# Fitting a Minibinder to Guanylate Kinase

Let's begin with the surface our binder covers. On guanylate kinase from *Pilimelia terevasa*, a helix near the end of the chain lies between an earlier helix and a short strand. The patch offers hydrophobic side chains, bordered by charged residues and backbone groups.

Here is the target: MPALVLYGAPAAGKDTVTDALKRISPRYSLFPRLKVGPGKTAGYRMSSEAAIEALRAAKEIVWENRRYAALYAIDRPMLDMMLTKGNIPILHMGQPEGIEAVVRHVGPKRCVVVHLWCARVEAIRRLKLRDSVSVAARLKAWDDTPEILSPCLRIDTGVTKPPVTAALIHAQMPDHRRDGALAPPMPG

And here is our starting minibinder, 66 residues long: MKELDELVKEIVKYIQNNYKNSPKPTEEEFERILEEILKVLKKLMGLSDKEVKKIRKELRKAFKKR

Predicted starting complex, target first:
Amino acid sequence: MPALVLYGAPAAGKDTVTDALKRISPRYSLFPRLKVGPGKTAGYRMSSEAAIEALRAAKEIVWENRRYAALYAIDRPMLDMMLTKGNIPILHMGQPEGIEAVVRHVGPKRCVVVHLWCARVEAIRRLKLRDSVSVAARLKAWDDTPEILSPCLRIDTGVTKPPVTAALIHAQMPDHRRDGALAPPMPG
Amino acid sequence: MKELDELVKEIVKYIQNNYKNSPKPTEEEFERILEEILKVLKKLMGLSDKEVKKIRKELRKAFKKR
């Protein structure tokens, strides 16, 4: 089964597109990163520094990063397990190096990378509608979003609605037709 | 109507960008992709048969211009 990387800024619509994809097929599943540290726990597998170090020593960390006081990790055992069980793991990314790490692990033919973005004019309009106090700083962050070197699908979320975005992404998935014909019915 | 025209423009842009750096799809490949997209859009957006027919027609036209 393929993996799906959604790259883009936090306001790029990654969560909304993830929800739309899940409505197409139950095989789409947000990858539950390992997390060490404070903050939100929902959607994560809470872990410890010692457990992360053991995974590092075993070379079983695909990608890790720190944000503020928390460490986040994509571990090989969970990613491989999801792919083997026929899920399509969705990995939200804000750094190109993380994309490269996932693609290296899964293989470029089994990984779909989508760059969710919007035109600068749309970014300005959205920022002014929400909060004009820090528009310049947020535009700088938008302007600093790196170009992706790997092959990717680019979708302008400023004009493309989440159902359309999800449909376009789904059409790129190699095995999207197989999710309805898999395991025998489960009891009760 | 204006929302449907915007939808068609975005799908055309997607197809053009997706195949810009790779071999162009054959007519068979294009038709397969088109029907997959339309099936999902009909389900998720509640499109009528008339709306699906219009989208299909416009996408075929855009493909032939490539």

Every structure and binding effect we discuss is predicted by computation, and none is measured.

At the outset, the binder's first helix sets Leu7 against target Val164, and Tyr14 against target Leu153 and Leu168. Its second helix contributes Ile37, Val40, Leu41, Leu44 and Met45. We build each candidate from the best design so far, the incumbent, and compare the two.

## 1. Val40Lys

The Val40Lys variant is one to drop: it is predicted to bind the target worse. In the incumbent, this second-helix valine rests against target Ile24, Ala167 and His170. With lysine there, the binder can no longer be placed reliably. A long, charged side chain probably suits that largely nonpolar spot poorly, though we have no trustworthy new contacts to check.

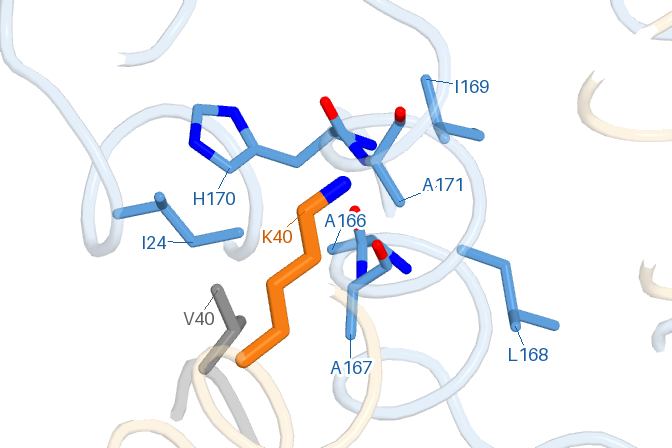
Val40Lys is overlaid on the earlier pose, with the old side chain gray, the new one orange, and target residues including Ile24, Ala167 and His170 blue. Throughout, dashed lines are the polar contacts of just the one model drawn; the text counts only contacts that most of the models share.

## 2. Leu44Ala

All told, the Leu44Ala variant is computed to bind more weakly. One turn further along the second helix, leucine reaches target Arg23, Ile24 and Pro163, bridging the two target helices. Alanine offers only a methyl group, and the binding geometry becomes uncertain. The bridge appears to need leucine's reach, so we keep it.

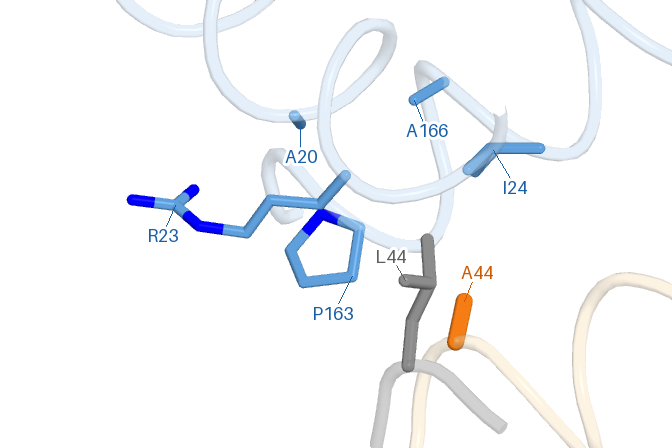
Leu44Ala is shown with target Arg23, Ile24 and Pro163.

## 3. Glu36Val

What Glu36Val does to predicted binding is strengthen it greatly. The glutamate, on the second helix, only grazes target Ala171, whereas valine settles against both Ala171 and His170. The likely benefit is a compact hydrophobic contact in place of a charge that is costly to shield from water. This candidate becomes the incumbent.

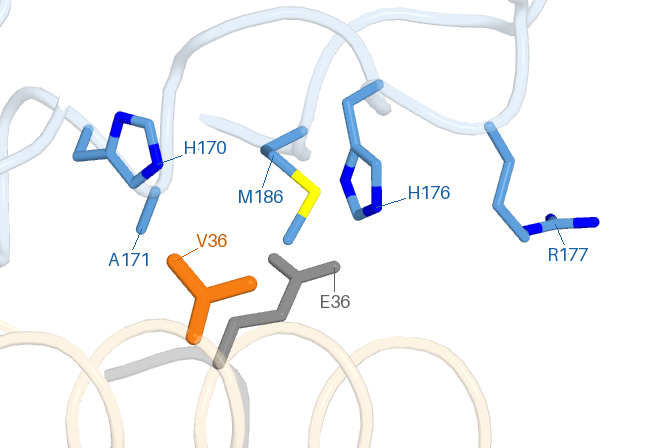
Glu36Val appears beside target His170, Ala171 and His176.

## 4. Glu10Asn + Ile37Met

The modelled affinity conferred by Glu10Asn + Ile37Met trails far behind the incumbent's. On the first helix, Glu10 skims target Val159, Thr160, Lys161 and Val164, while asparagine hydrogen-bonds to the Val159 backbone. On the second, methionine keeps Ile37's contact with target Ala167 and adds Leu168.

Elsewhere, binder Leu44 loses a backbone hydrogen bond to target Arg23. These contacts hardly explain so large a setback, and we cannot assign it to either substitution. We take neither forward.

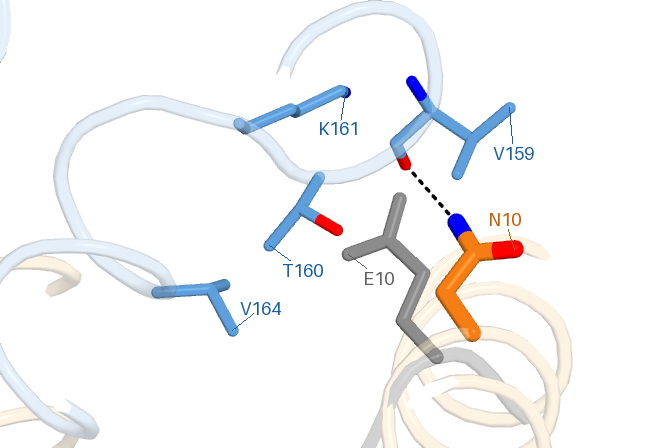
Glu10Asn is shown with target Val159, Thr160, Lys161 and Val164.

## 5. Lys43Phe

A note on Lys43Phe: it weakens predicted affinity. This second-helix lysine donates hydrogen bonds to the backbone of target Arg23 and Ile24. Phenylalanine's ring has no such donor and merely brushes Arg23, and binder Leu44 also loses its backbone hydrogen bond to that arginine. This edge seems to favor a polar partner, so lysine stays.

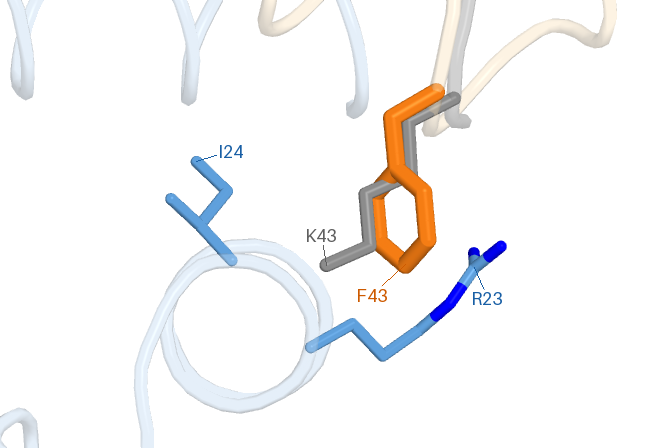
Lys43Phe appears with target Arg23 and Ile24.

## 6. Met45Ile

Given Met45Ile, the variant is expected to fall short of the incumbent in binding. From the second helix, both side chains lean on target Pro163, so the contacts don't explain the difference. Perhaps flexible methionine adapts to the proline ring better than a shorter, branched residue does. We retain methionine.

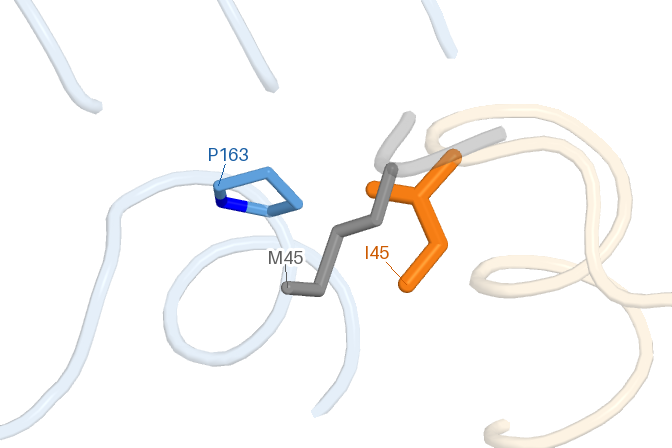
Met45Ile is shown beside target Pro163.

## 7. Val36Tyr

The Val36Tyr variant is out, with far worse predicted binding. Valine sits against target His170 and Ala171, but with tyrosine no dependable arrangement of the complex emerges. Valine has now outperformed both a charged residue and a large aromatic one, which suggests that this site prefers something both nonpolar and compact.

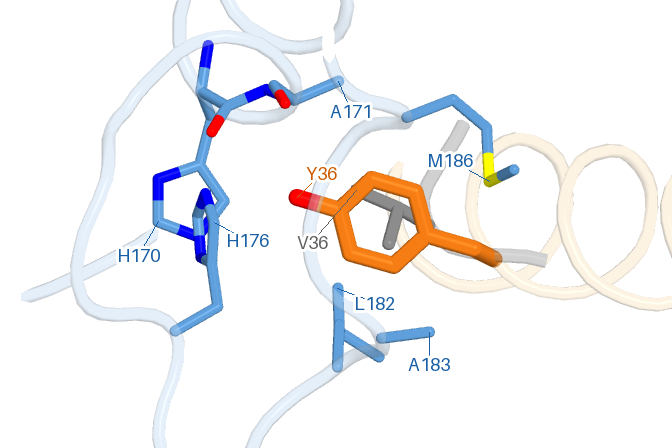
Val36Tyr appears among target His170, Ala171, His176 and Leu182.

## 8. Leu44Ile

All told, the Leu44Ile variant is predicted to bind much more weakly. Leucine contacts target Arg23, Ile24 and Pro163, with a backbone hydrogen bond to Arg23, while isoleucine leaves the binder's placement in doubt.

These side chains have the same atoms, but isoleucine branches closer to the backbone. Taken with the alanine result, this suggests that leucine's particular reach and shape matter. Leucine stays.

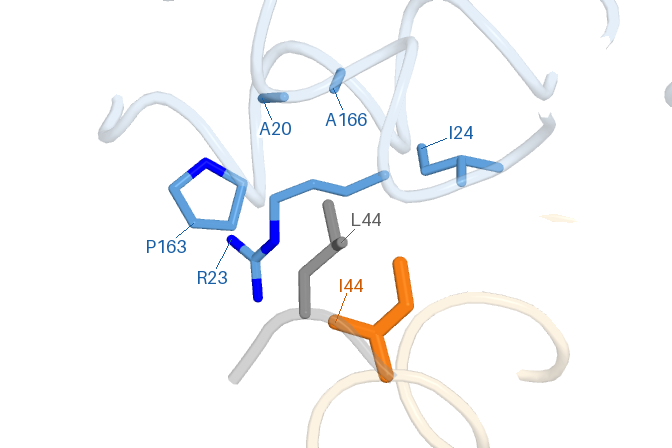
Leu44Ile is shown with target Ala20, Arg23, Ile24 and Pro163.

## 9. Leu7Lys + Glu10Gln

What Leu7Lys + Glu10Gln does to modelled binding is strengthen it. In the incumbent, both first-helix residues lightly touch target Val164, and Glu10 also skims the preceding target loop. Neither replacement holds a consistent contact.

The binder shifts, however, and its Tyr14 leaves target Leu153 and Leu168 for Val159, Lys161 and Val164. That repositioning may account for the gain, but we cannot credit either substitution alone. Both go into the new incumbent.

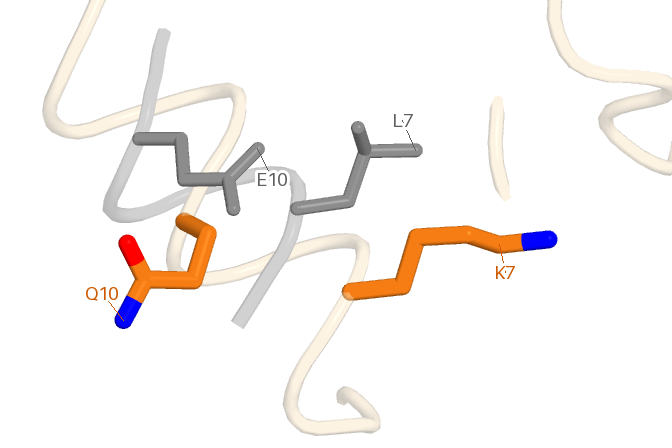
Leu7Lys + Glu10Gln is shown with the old binder overlaid on the new pose and no target residue near enough to draw.

## 10. Lys7Ile

The predicted affinity conferred by Lys7Ile exceeds the incumbent's. Where lysine has no stable partner, isoleucine meets target Val164, and the binder shifts again. Its Gln10 now contacts target Thr160 and hydrogen-bonds to the backbone of Val159 and Lys161, while its Tyr14 gives up Val159, Lys161 and Val164.

A hydrophobic foothold plausibly helps seat the first helix along this loop. We carry Ile7 forward.

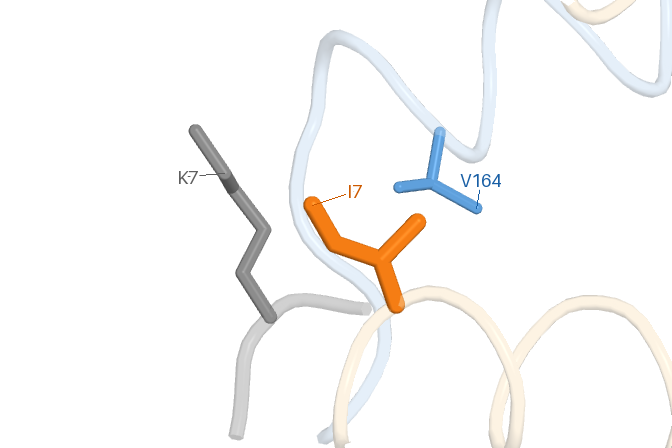
Lys7Ile appears beside target Val164, with the old binder overlaid on the new pose.

## 11. Tyr14Phe

A note on Tyr14Phe: it improves computed affinity. Tyrosine at this stage contacts target Arg154, Ile155, Thr160 and Leu168, hydrogen-bonding to Thr160 and the Asp156 backbone. Phenylalanine, lacking the hydroxyl, keeps just the hydrophobic Ile155 and Leu168.

Nearby, binder Ile11 gains target Leu168, and binder Tyr19 gains target Leu153 and a hydrogen bond to Gln172. On the second helix, Val36 and Ile37 release target His170 and Ala167, respectively. Giving up the hydroxyl's bonds may let the first helix settle better as a whole. Phe14 joins the incumbent.

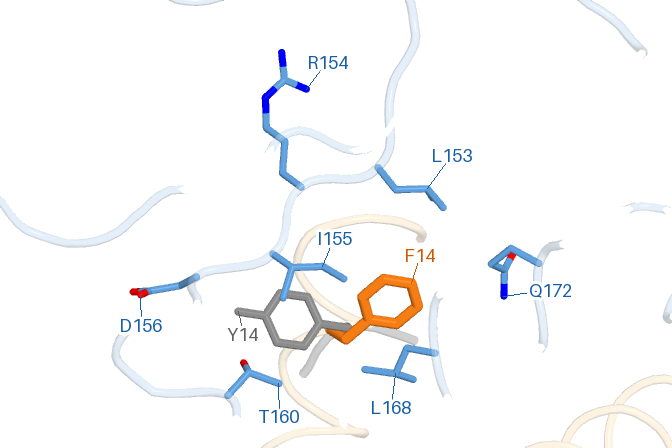
Tyr14Phe is shown among target Ile155, Asp156, Thr160 and Leu168.

## 12. Arg32Gln

Given Arg32Gln, the variant is expected to roughly equal the incumbent in binding. This second-helix arginine hydrogen-bonds to the backbone of target His176 and lies against Arg177. Glutamine touches target Leu182 instead. Either the exchange balances out or these peripheral contacts contribute little. We stay with arginine.

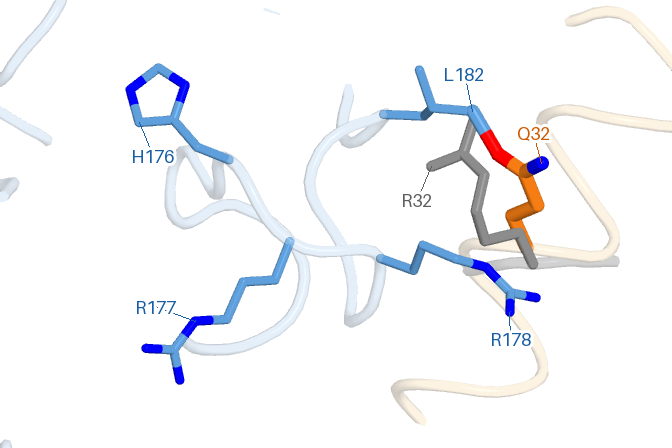
Arg32Gln appears with target His176, Arg177 and Leu182.

## 13. Ile7Val + Phe14His

The Ile7Val + Phe14His variant is one to discard, as it is predicted to bind worse. Valine preserves the contact with target Val164, and histidine retains target Ile155 and Leu168 while adding Leu153. But binder Ile11 loses Leu168, and binder Asn18 and Tyr19 both lose Leu153.

A more polar ring could disturb this hydrophobic patch, or a smaller residue at position 7 could seat the helix less well. This candidate cannot separate the two.

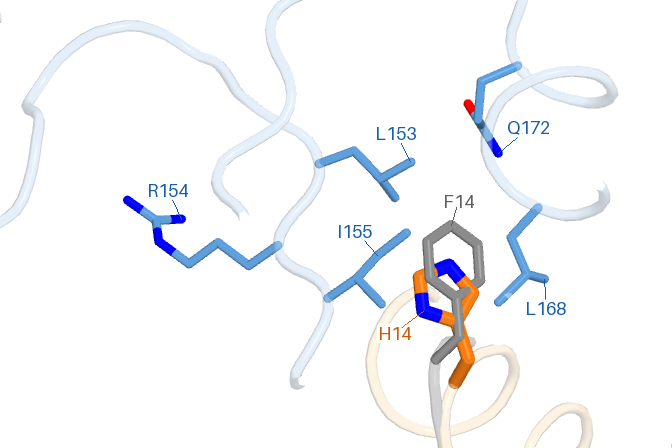
Phe14His is shown with target Leu153, Ile155 and Leu168.

## 14. Lys13Asn

All told, the Lys13Asn variant is modelled to bind about as well as the incumbent. Lysine, on the first helix, makes only glancing contact with target Val159, and asparagine has no lasting partner. There seems to be little here to lose, and the incumbent stands.

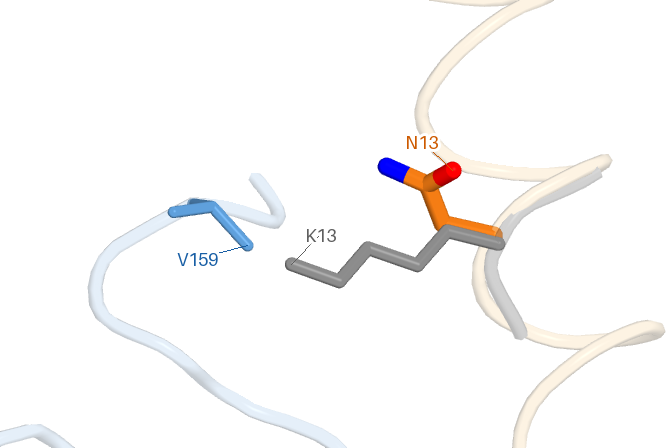
Lys13Asn appears near target Val159.

## 15. Val40Ala

What Val40Ala does to predicted binding is leave it essentially as is. Alanine still meets target Ile24 and Ala167, although it gives up valine's contact with His170. Recall that lysine here is unfavorable in the starting design. Being small and nonpolar may matter more than filling the whole space. We keep valine.

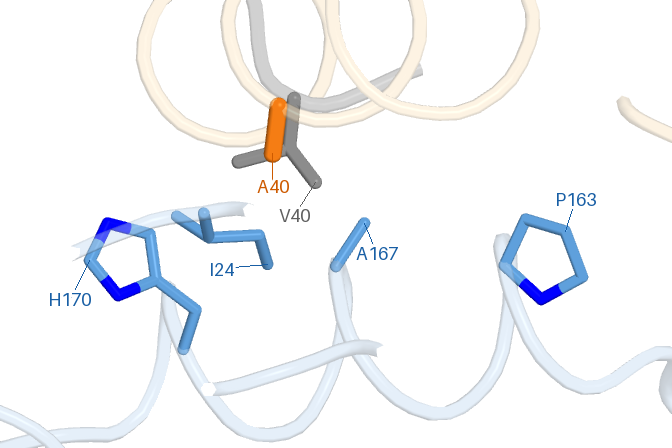
Val40Ala is shown with target Ile24, Ala167 and His170.

## 16. Asn18Val

The computed affinity conferred by Asn18Val trails the incumbent's. Near the end of the first helix, asparagine lies against target Leu153 and Arg154 and hydrogen-bonds to the Arg154 backbone. Valine's side chain cannot make that bond and scarcely reaches Leu153.

Binder Tyr19 also loses its hold on target Leu153 and Gln172, although binder Val36 regains target His170. Asparagine probably pins this end of the helix to the target's strand, and it stays.

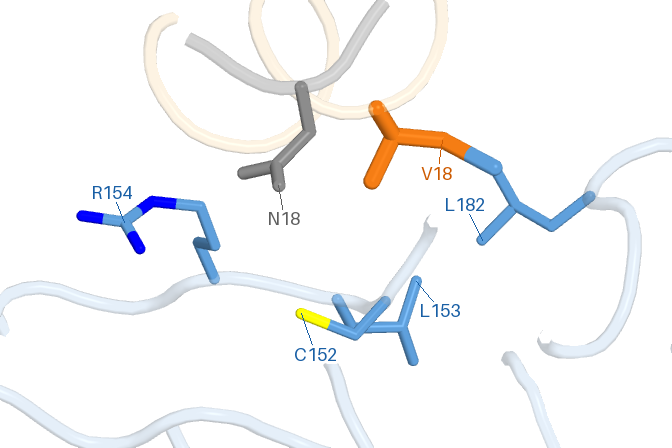
Asn18Val appears beside target Cys152, Leu153 and Arg154.

## 17. Gln10Glu

A note on Gln10Glu: it leaves predicted affinity about where it is. Both residues contact target Val159, Thr160 and Val164 and hydrogen-bond to the Lys161 backbone. Glutamate loses the bond to the Val159 backbone but forms a salt bridge with Lys161. The trade appears even, so we retain glutamine.

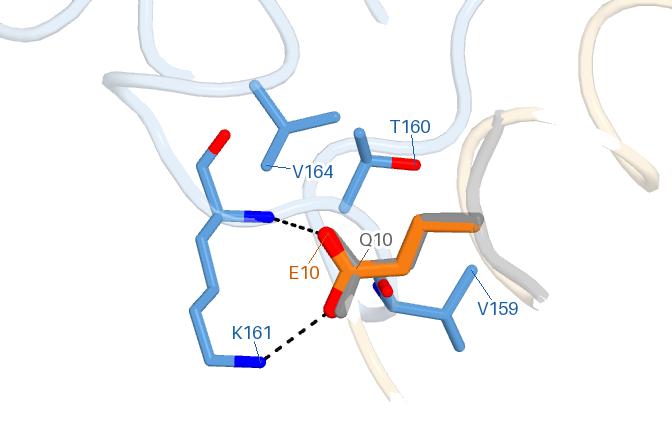
Gln10Glu is shown with target Val159, Thr160, Lys161 and Val164.

## The resulting design

Our best design comes from candidate 11 and carries Leu7Ile + Glu10Gln + Tyr14Phe + Glu36Val relative to the start. It is predicted to bind far better than the starting design, with a confidently modelled interface.

Here is its sequence: MKELDEIVKQIVKFIQNNYKNSPKPTEEEFERILEVILKVLKKLMGLSDKEVKKIRKELRKAFKKR

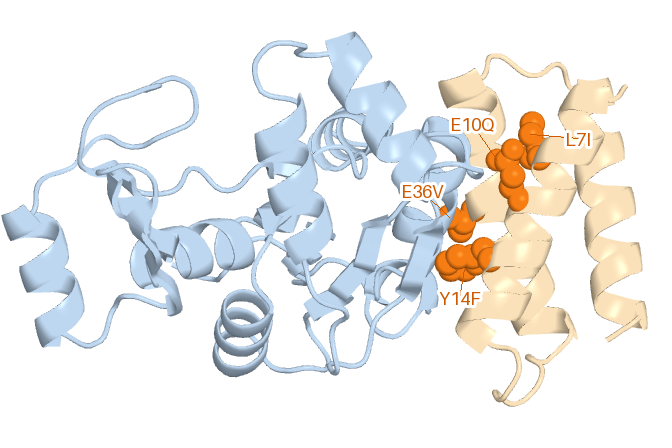
The whole final complex shows the target in pale blue and the binder in pale orange, with side chains that differ from the start as orange spheres.

## What this target wants from a binder

The predictions favor a carefully sized hydrophobic face on the binder's second helix. Position 36 does best with compact valine beside target Ala171. Position 40 accepts valine or alanine against target Ile24 and Ala167. Position 44 favors leucine across the two target helices, and position 45 favors methionine at target Pro163. Binder Ile37 and Leu41 complete that face, though neither is tested alone.

On the first helix, the predictions favor isoleucine over lysine at position 7, facing target Val164, and phenylalanine over tyrosine at 14, facing target Ile155 and Leu168. Binder Ile11 and Tyr19 add supporting contacts.

At the rim, they favor side chains that hydrogen-bond to the target's backbone: binder Asn18 at the strand, Lys43 at the earlier helix, and glutamine or glutamate at position 10 along the loop. Binder positions 13 and 32 tolerate the polar alternatives tried.

Finally, the predictions advise against lysine at binder position 40, glutamate or a bulky ring at 36, alanine at 44, isoleucine at 44 or 45, and hydrophobic replacements that remove the hydrogen bonds at 18 and 43.